Q: What surface of the target does this antibody Fv cover?

A: The target is a Flavobacterium response regulator receiver domain-containing protein. The Fv covers a largely hydrophobic helical face, edged by charged residues, and the neighbouring loops. All structures and binding changes here are computed, not measured.

Q: Here is the target: MKKAELTYIIDDDNIFVFVLKKLLEKNENFVQVKDFKNGEDVLDILEKNSEFPDIILLDINMPVVDGWQFLQKLEELPNKEKLKVFVMSSSIDVADVEKSKEFTTVKNYISKPINQEKLNELLSLL

And the starting Fv: VH: QVELVQSGAEVKKPGESLKISCKGSGYTGEVQAIGWVRQAPGKGLEWMGIIVLDSSITRYSPSFQGQVTISADKSISTAYLQWSSLKASDTAMYYCARLDPLKGYGIYEYWGQGTLVTVSS VL: DIALTQPASVSGSPGQSITISCTGTSSNIGDANEVSWYQQHPGKAPKLMIYEVSKRPSGVSNRFSGSKSGNTASLTISGLQAEDEADYYCSSLGSSGTTTVFGGGTKLTVL

Predicted structure:
Amino acid sequence: MKKAELTYIIDDDNIFVFVLKKLLEKNENFVQVKDFKNGEDVLDILEKNSEFPDIILLDINMPVVDGWQFLQKLEELPNKEKLKVFVMSSSIDVADVEKSKEFTTVKNYISKPINQEKLNELLSLL
Amino acid sequence: QVELVQSGAEVKKPGESLKISCKGSGYTGEVQAIGWVRQAPGKGLEWMGIIVLDSSITRYSPSFQGQVTISADKSISTAYLQWSSLKASDTAMYYCARLDPLKGYGIYEYWGQGTLVTVSS
Amino acid sequence: DIALTQPASVSGSPGQSITISCTGTSSNIGDANEVSWYQQHPGKAPKLMIYEVSKRPSGVSNRFSGSKSGNTASLTISGLQAEDEADYYCSSLGSSGTTTVFGGGTKLTVL
């Protein structure tokens, strides 16, 4: 099982982010974790080519720039093929799952709640 | 083995302050959260809010935001529900319930016995 | 947040099956995984009977089952017993994903 050296969390729910960071800290295969409340800061980092995460854990239901809008902008980046995005949602709607597949950066759709089994499954897709 | 023990029943007058407690024991998970649930006499359950004990991060129901304060003292595994100025409409049974957020939100497996708060002139 | 609608009461005879409904929206029922059911006897704290739509906690009888179809979740109690007479509440996550919403409750009478 491969390690994720750098993981970004993009989610504006501070309770969920706190809990998710605790899960990642207990998993030795996640080395460094950074969280962001919106996708604009992450897009800026990626456009400047100053840092690239191994994994982006993305909540699709964010205000202002929602996760779908973030994914659309991500598809326009020159190095998008290096990115591995895992979409997180409380939704089990087949339409949302199918919509996530339209983005080349999206590797899987993960329903909340997140647990160690789902994290390890995610790592198997790297 | 998980147990939640709430403070005793309260009889108060409008305008008085009150702080009730919910002390937990028998923890099996790393991250614990306490939710507060109100039940007015003869009425249904109303979710008031939640606190994550490790961080004291709180989330309130829109109906209760600004009406009560939820707090915790992690060192004694205790959550609190507090009013600065009680109203007669605050008369209700108040339950605390515990969940492990790592297993999921909204799964309240352990409940306290309830604290009856009576507010009357 | 959107209210969850339950019938005020349902009734059944010992040995029969009954179903209690909980209707919401696509966001809190139809597409949601976090639907729970609670049983409350008079003067007692609620007890978790079903979580994640259809899962039973340890110690809950397999006579209790949960399901959903469209925007309606259902609690089914088979082999109805006198002790099942209680109030039943559904719940789901609120719009933020870390808040909770309860249904109005259903009184089950066993005749």

Each chain is numbered sequentially, and the reference is the best design so far. What does heavy-chain I57L do?

A: The modelled interaction gets stronger, and this mutant becomes the reference. In CDR-H2, leucine meets target Asn14, Ile15 and Phe18, as isoleucine does, so its shape may simply fit better. Nearby, light-chain Thr98 gains a hydrogen bond to target Asp13, while heavy-chain Arg59 loses one to target Asn14.

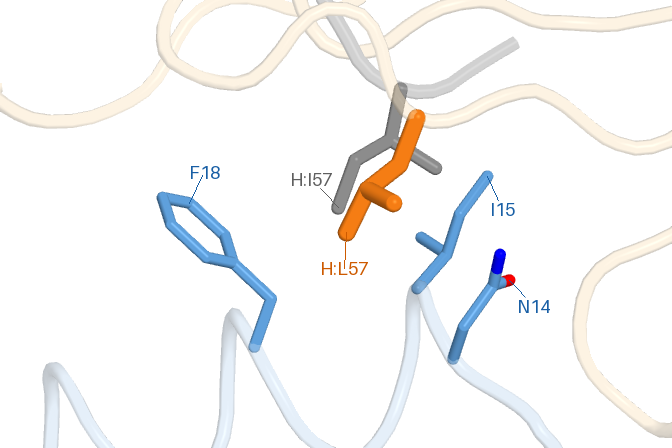
Heavy-chain I57L, with the old side chain gray, the new one orange, and target Asn14, Ile15 and Phe18 blue. These views use one predicted model apiece and draw its polar contacts as dashes; only those that persist from model to model count as bonds in the text.

Q: What about heavy-chain L102I with light-chain E34W?

A: Predicted strength is about the same, so the reference stays. In CDR-H3, isoleucine keeps target Leu23 but loses Val19. In CDR-L1, tryptophan retains glutamate's contact with target Pro113 and adds Lys112, hydrogen-bonding to its backbone. The gain and loss may cancel.

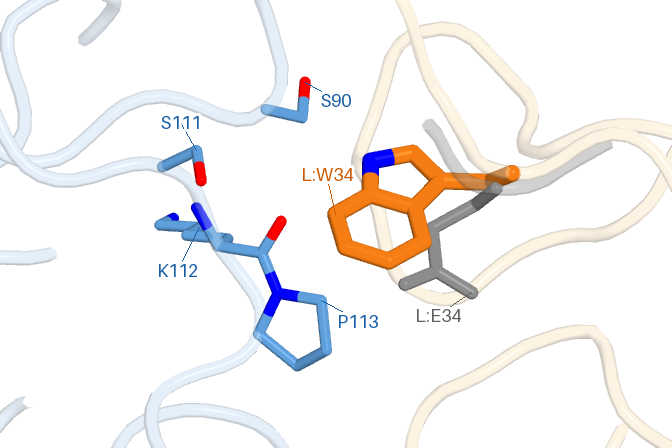
Light-chain E34W beside target Ser90, Ser111, Lys112 and Pro113.

Q: And heavy-chain R59N with G104I?

A: The modelled interaction hardly changes, and neither swap is kept. Asparagine in CDR-H2 gives up arginine's salt bridge to target Asp13 and only grazes Ile15. Isoleucine in CDR-H3 finds no lasting partner, where glycine brushes target Pro113. New contacts elsewhere, including heavy-chain Tyr105 against target Val19, may compensate.

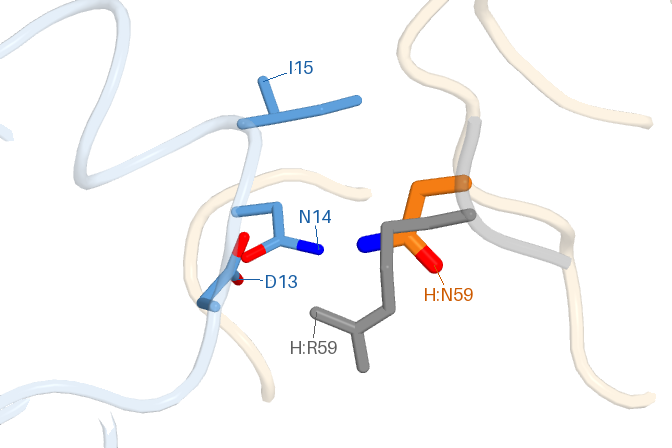
Heavy-chain R59N near target Asp13, Asn14 and Ile15.

Q: How does light-chain G97V fare?

A: It strengthens the modelled interaction and joins the reference. Glycine in CDR-L3 only skims target Ser90, whereas valine rests against Phe16, Lys112 and Pro113. A compact nonpolar side chain probably fills space between the target's helix and loop.

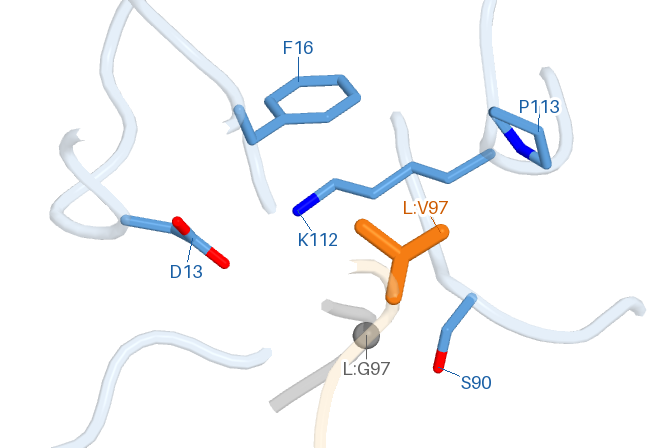
Light-chain G97V among target Asp13, Phe16, Ser90, Lys112 and Pro113.

Q: What happens with heavy-chain E30L?

A: Predicted binding holds level, and glutamate stays. This CDR-H1 swap trades a salt bridge with target Lys26 for nonpolar contact with Lys22. Lysine offers both a charged tip and a hydrocarbon stem, which may explain why either residue serves.

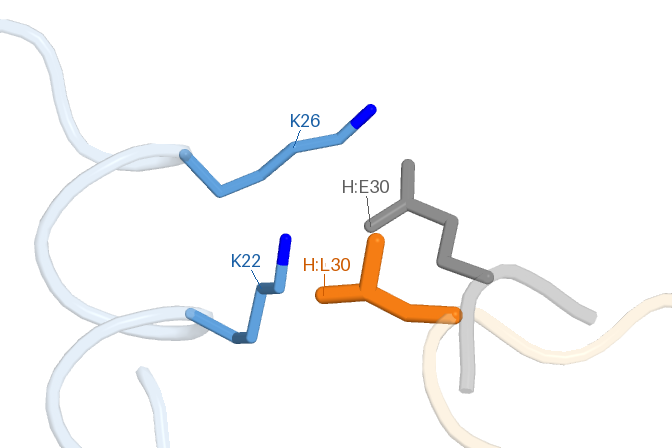
Heavy-chain E30L with target Lys22 and Lys26.

Q: And heavy-chain S55F with light-chain T98Y?

A: The modelled interaction gets weaker, so both are dropped. Phenylalanine in CDR-H2 touches target Phe18, as serine does. In CDR-L3, tyrosine keeps target Ile15 and reaches Val19, but loses threonine's hydrogen bond to Asp13 and its contact with Phe16. The ring may be too bulky there, though neither swap is tested alone.

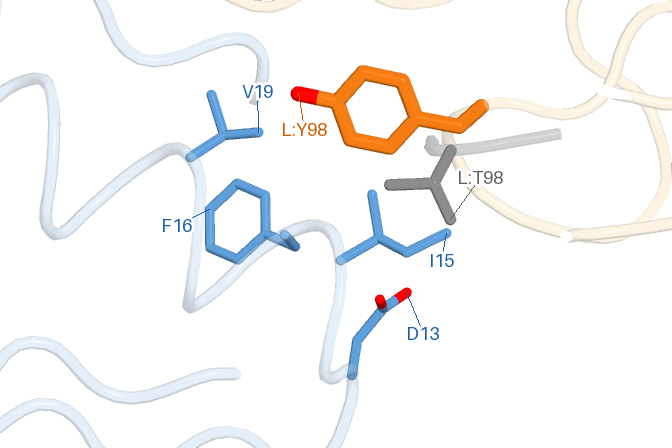
Light-chain T98Y beside target Asp13, Ile15, Phe16 and Val19.

Q: What about heavy-chain S55N with P101L?

A: Together they make the modelled interaction stronger, and both enter the reference. Position 55 still meets target Phe18, and position 101, in CDR-H3, still meets Val19. Heavy-chain Leu102 now reaches target Lys26 and light-chain Leu93 reaches target Pro113, while heavy-chain Leu57 leaves target Phe18. Replacing rigid proline may let the loop settle differently, but the credit belongs to the pair.

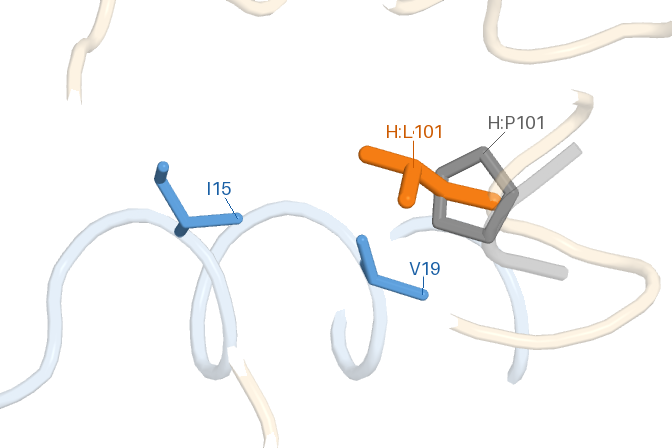
Heavy-chain P101L near target Ile15 and Val19.

Q: What does heavy-chain D54E do?

A: It leaves predicted strength much as it is, and is not kept. The longer CDR-H2 side chain stays against target Phe18 and adds a salt bridge to Lys22, while heavy-chain Leu102 loses target Lys26. Surface salt bridges often yield little, because water already stabilises both charges.

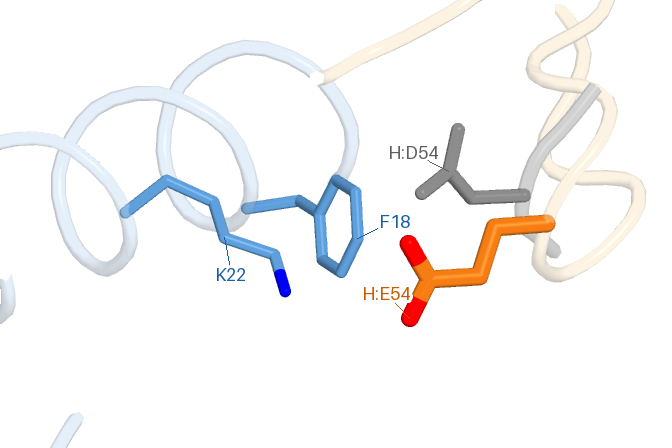
Heavy-chain D54E with target Phe18 and Lys22.

Q: And heavy-chain G106T?

A: There is no appreciable change in the modelled interaction, so glycine stays. Neither residue holds a consistent target contact from this CDR-H3 position, and the contacts that shift elsewhere have no evident net effect.

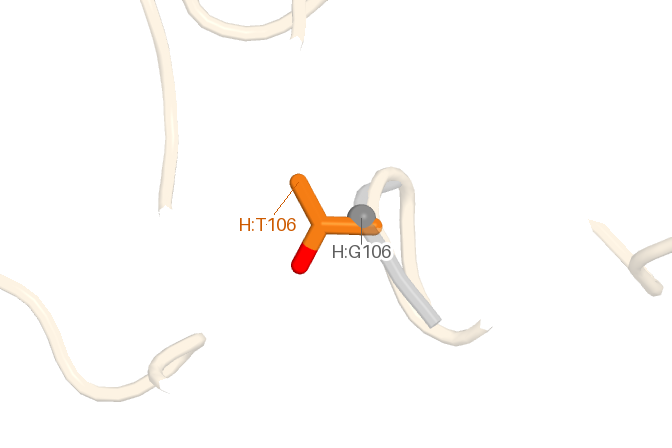
Heavy-chain G106T, with no target residue close enough to draw.

Q: How do heavy-chain L57Y and R59W fare together?

A: This mutant is predicted to bind about as well as the reference, which stands. Tyrosine covers target Asn14 and Ile15, like leucine. Tryptophan forfeits the salt bridge to target Asp13 and scarcely reaches Ile15. The larger rings seem to find little extra surface.

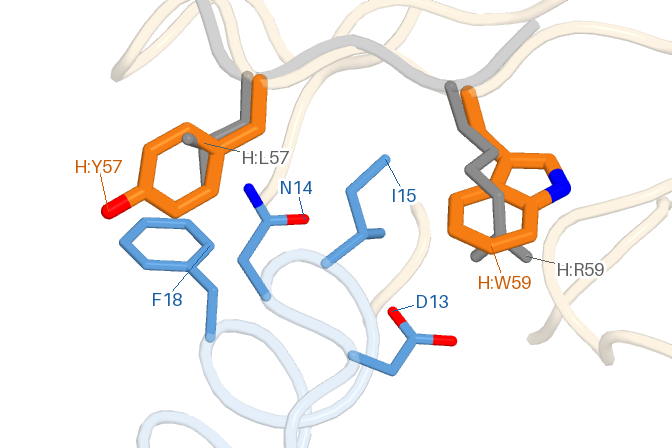
Heavy-chain L57Y and R59W beside target Asp13, Asn14, Ile15 and Phe18.

Q: What about heavy-chain Y105F with light-chain D31N?

A: The modelled interaction holds steady, and neither swap carries forward. Phenylalanine in CDR-H3 keeps tyrosine's contacts with target Phe16, Val19 and Pro113, suggesting the hydroxyl is dispensable. In CDR-L1, asparagine lies against target Ile92 and hydrogen-bonds to its backbone, where aspartate makes only glancing contact.

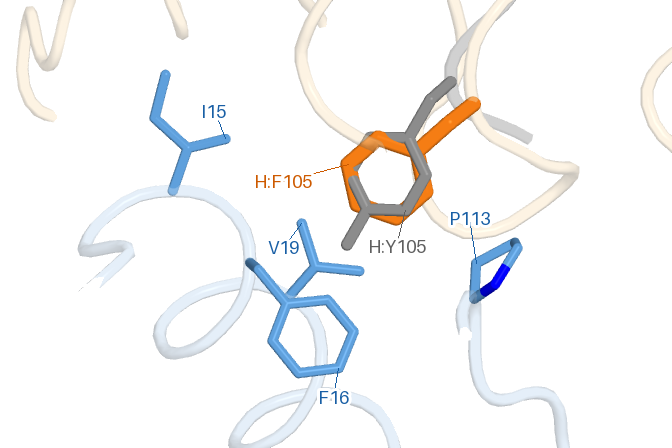
Heavy-chain Y105F among target Ile15, Phe16, Val19 and Pro113.

Q: And light-chain V97G?

A: Returning to glycine weakens the modelled interaction, so valine stays. This position's contacts with target Phe16, Ser90 and Lys112 disappear, as does the hydrogen bond from light-chain Ser96 to target Asp13. That supports the idea that valine fills a gap.

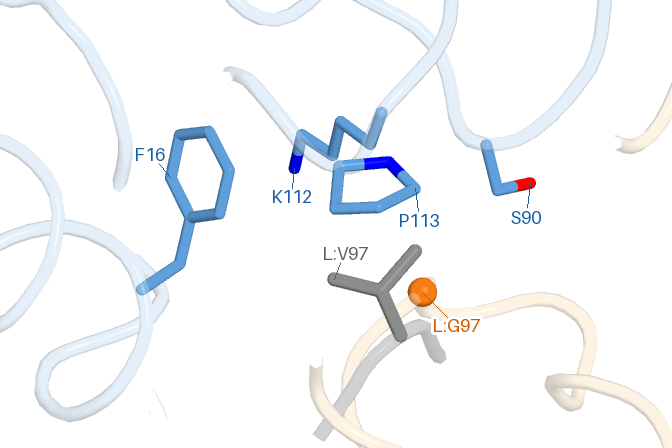
Light-chain V97G near target Phe16, Ser90, Lys112 and Pro113.

Q: What happens with heavy-chain Y105W and light-chain D31N?

A: Predicted binding is essentially unchanged, and the reference stands. Tryptophan adds target Ile15 to tyrosine's partners, and asparagine again meets target Ile92. However, light-chain Thr98 loses its hydrogen bond to target Asp13, perhaps offsetting the added contact.

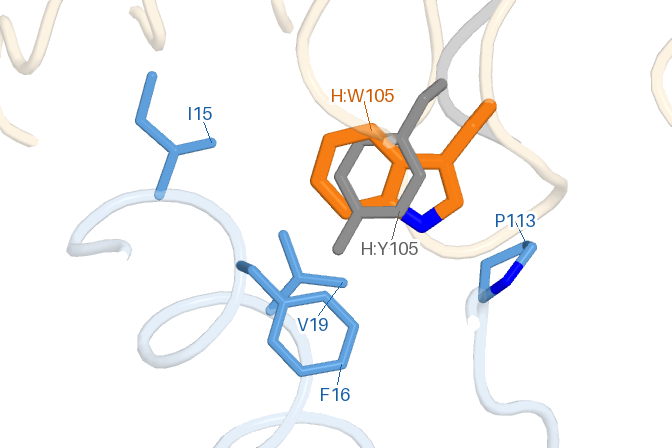
Heavy-chain Y105W with target Ile15, Phe16, Val19 and Pro113.

Q: What does heavy-chain N55E do?

A: The modelled interaction is about as strong as before, so asparagine stays. Both residues lean on target Phe18, and heavy-chain Leu57 regains contact with that ring. The added charge finds no partner but seems tolerated.

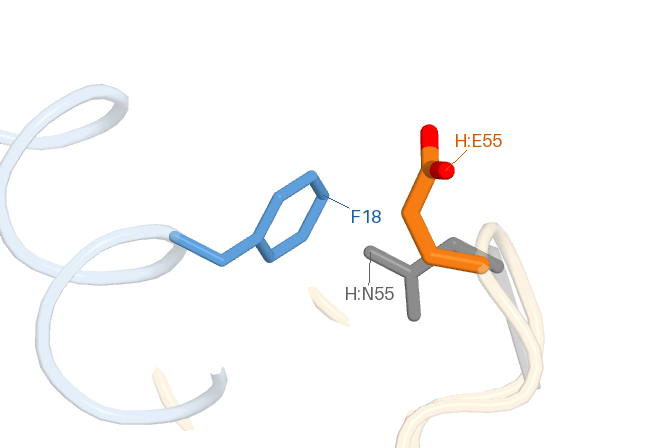
Heavy-chain N55E beside target Phe18.

Q: And light-chain V97Q?

A: With glutamine the modelled interaction gets weaker, and valine is retained. Glutamine keeps target Phe16 and Lys112, loses Ser90 and hydrogen-bonds to Asp13. Meanwhile, light-chain Ser96 loses its own bond to that aspartate, and light-chain Thr98 leaves target Phe16. The longer polar side chain appears to disturb its neighbours.

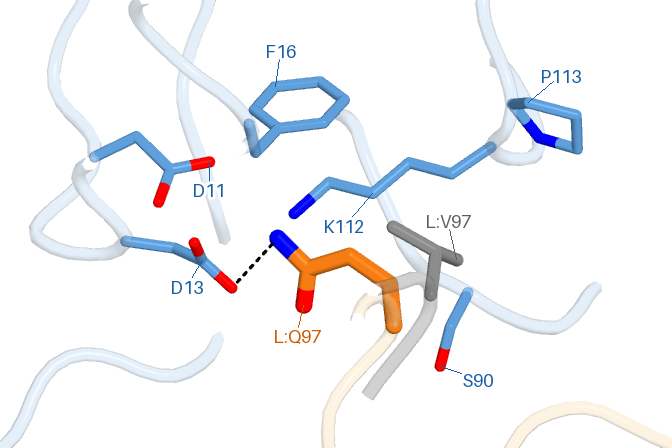
Light-chain V97Q among target Asp11, Asp13, Phe16, Ser90, Lys112 and Pro113.

Q: Which design ranks best overall?

A: The one carrying heavy-chain S55N, I57L and P101L with light-chain G97V. Its modelled interaction is far stronger than the starting design's, and its interface is predicted with confidence.

Its sequence is: VH: QVELVQSGAEVKKPGESLKISCKGSGYTGEVQAIGWVRQAPGKGLEWMGIIVLDNSLTRYSPSFQGQVTISADKSISTAYLQWSSLKASDTAMYYCARLDLLKGYGIYEYWGQGTLVTVSS VL: DIALTQPASVSGSPGQSITISCTGTSSNIGDANEVSWYQQHPGKAPKLMIYEVSKRPSGVSNRFSGSKSGNTASLTISGLQAEDEADYYCSSLGSSVTTTVFGGGTKLTVL

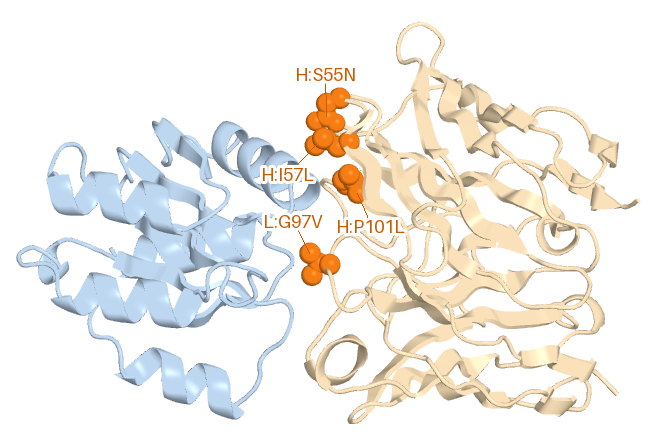
The whole final complex, with the target pale blue, the binder pale orange and side chains that differ from the start as orange spheres.

Q: So what does this target want from a binder?

A: The predictions favor nonpolar cover over target Ile15, Phe16, Phe18, Val19 and Leu23. Heavy-chain Val52, Leu57, Leu101 and Leu102 supply it, together with an aromatic ring at heavy-chain 105, although Leu101 is only tested as a swap alongside Asn55. In CDR-L3, they favor compact, hydrophobic light-chain Val97, flanked by small polar Ser96 and Thr98, which hydrogen-bond to target Asp13.

Mutants that add or remove peripheral salt bridges, or enlarge heavy-chain 57 and 59, show no predicted advantage. The predictions argue against glycine or glutamine at light-chain 97, and against pairing tyrosine at light-chain 98 with phenylalanine at heavy-chain 55.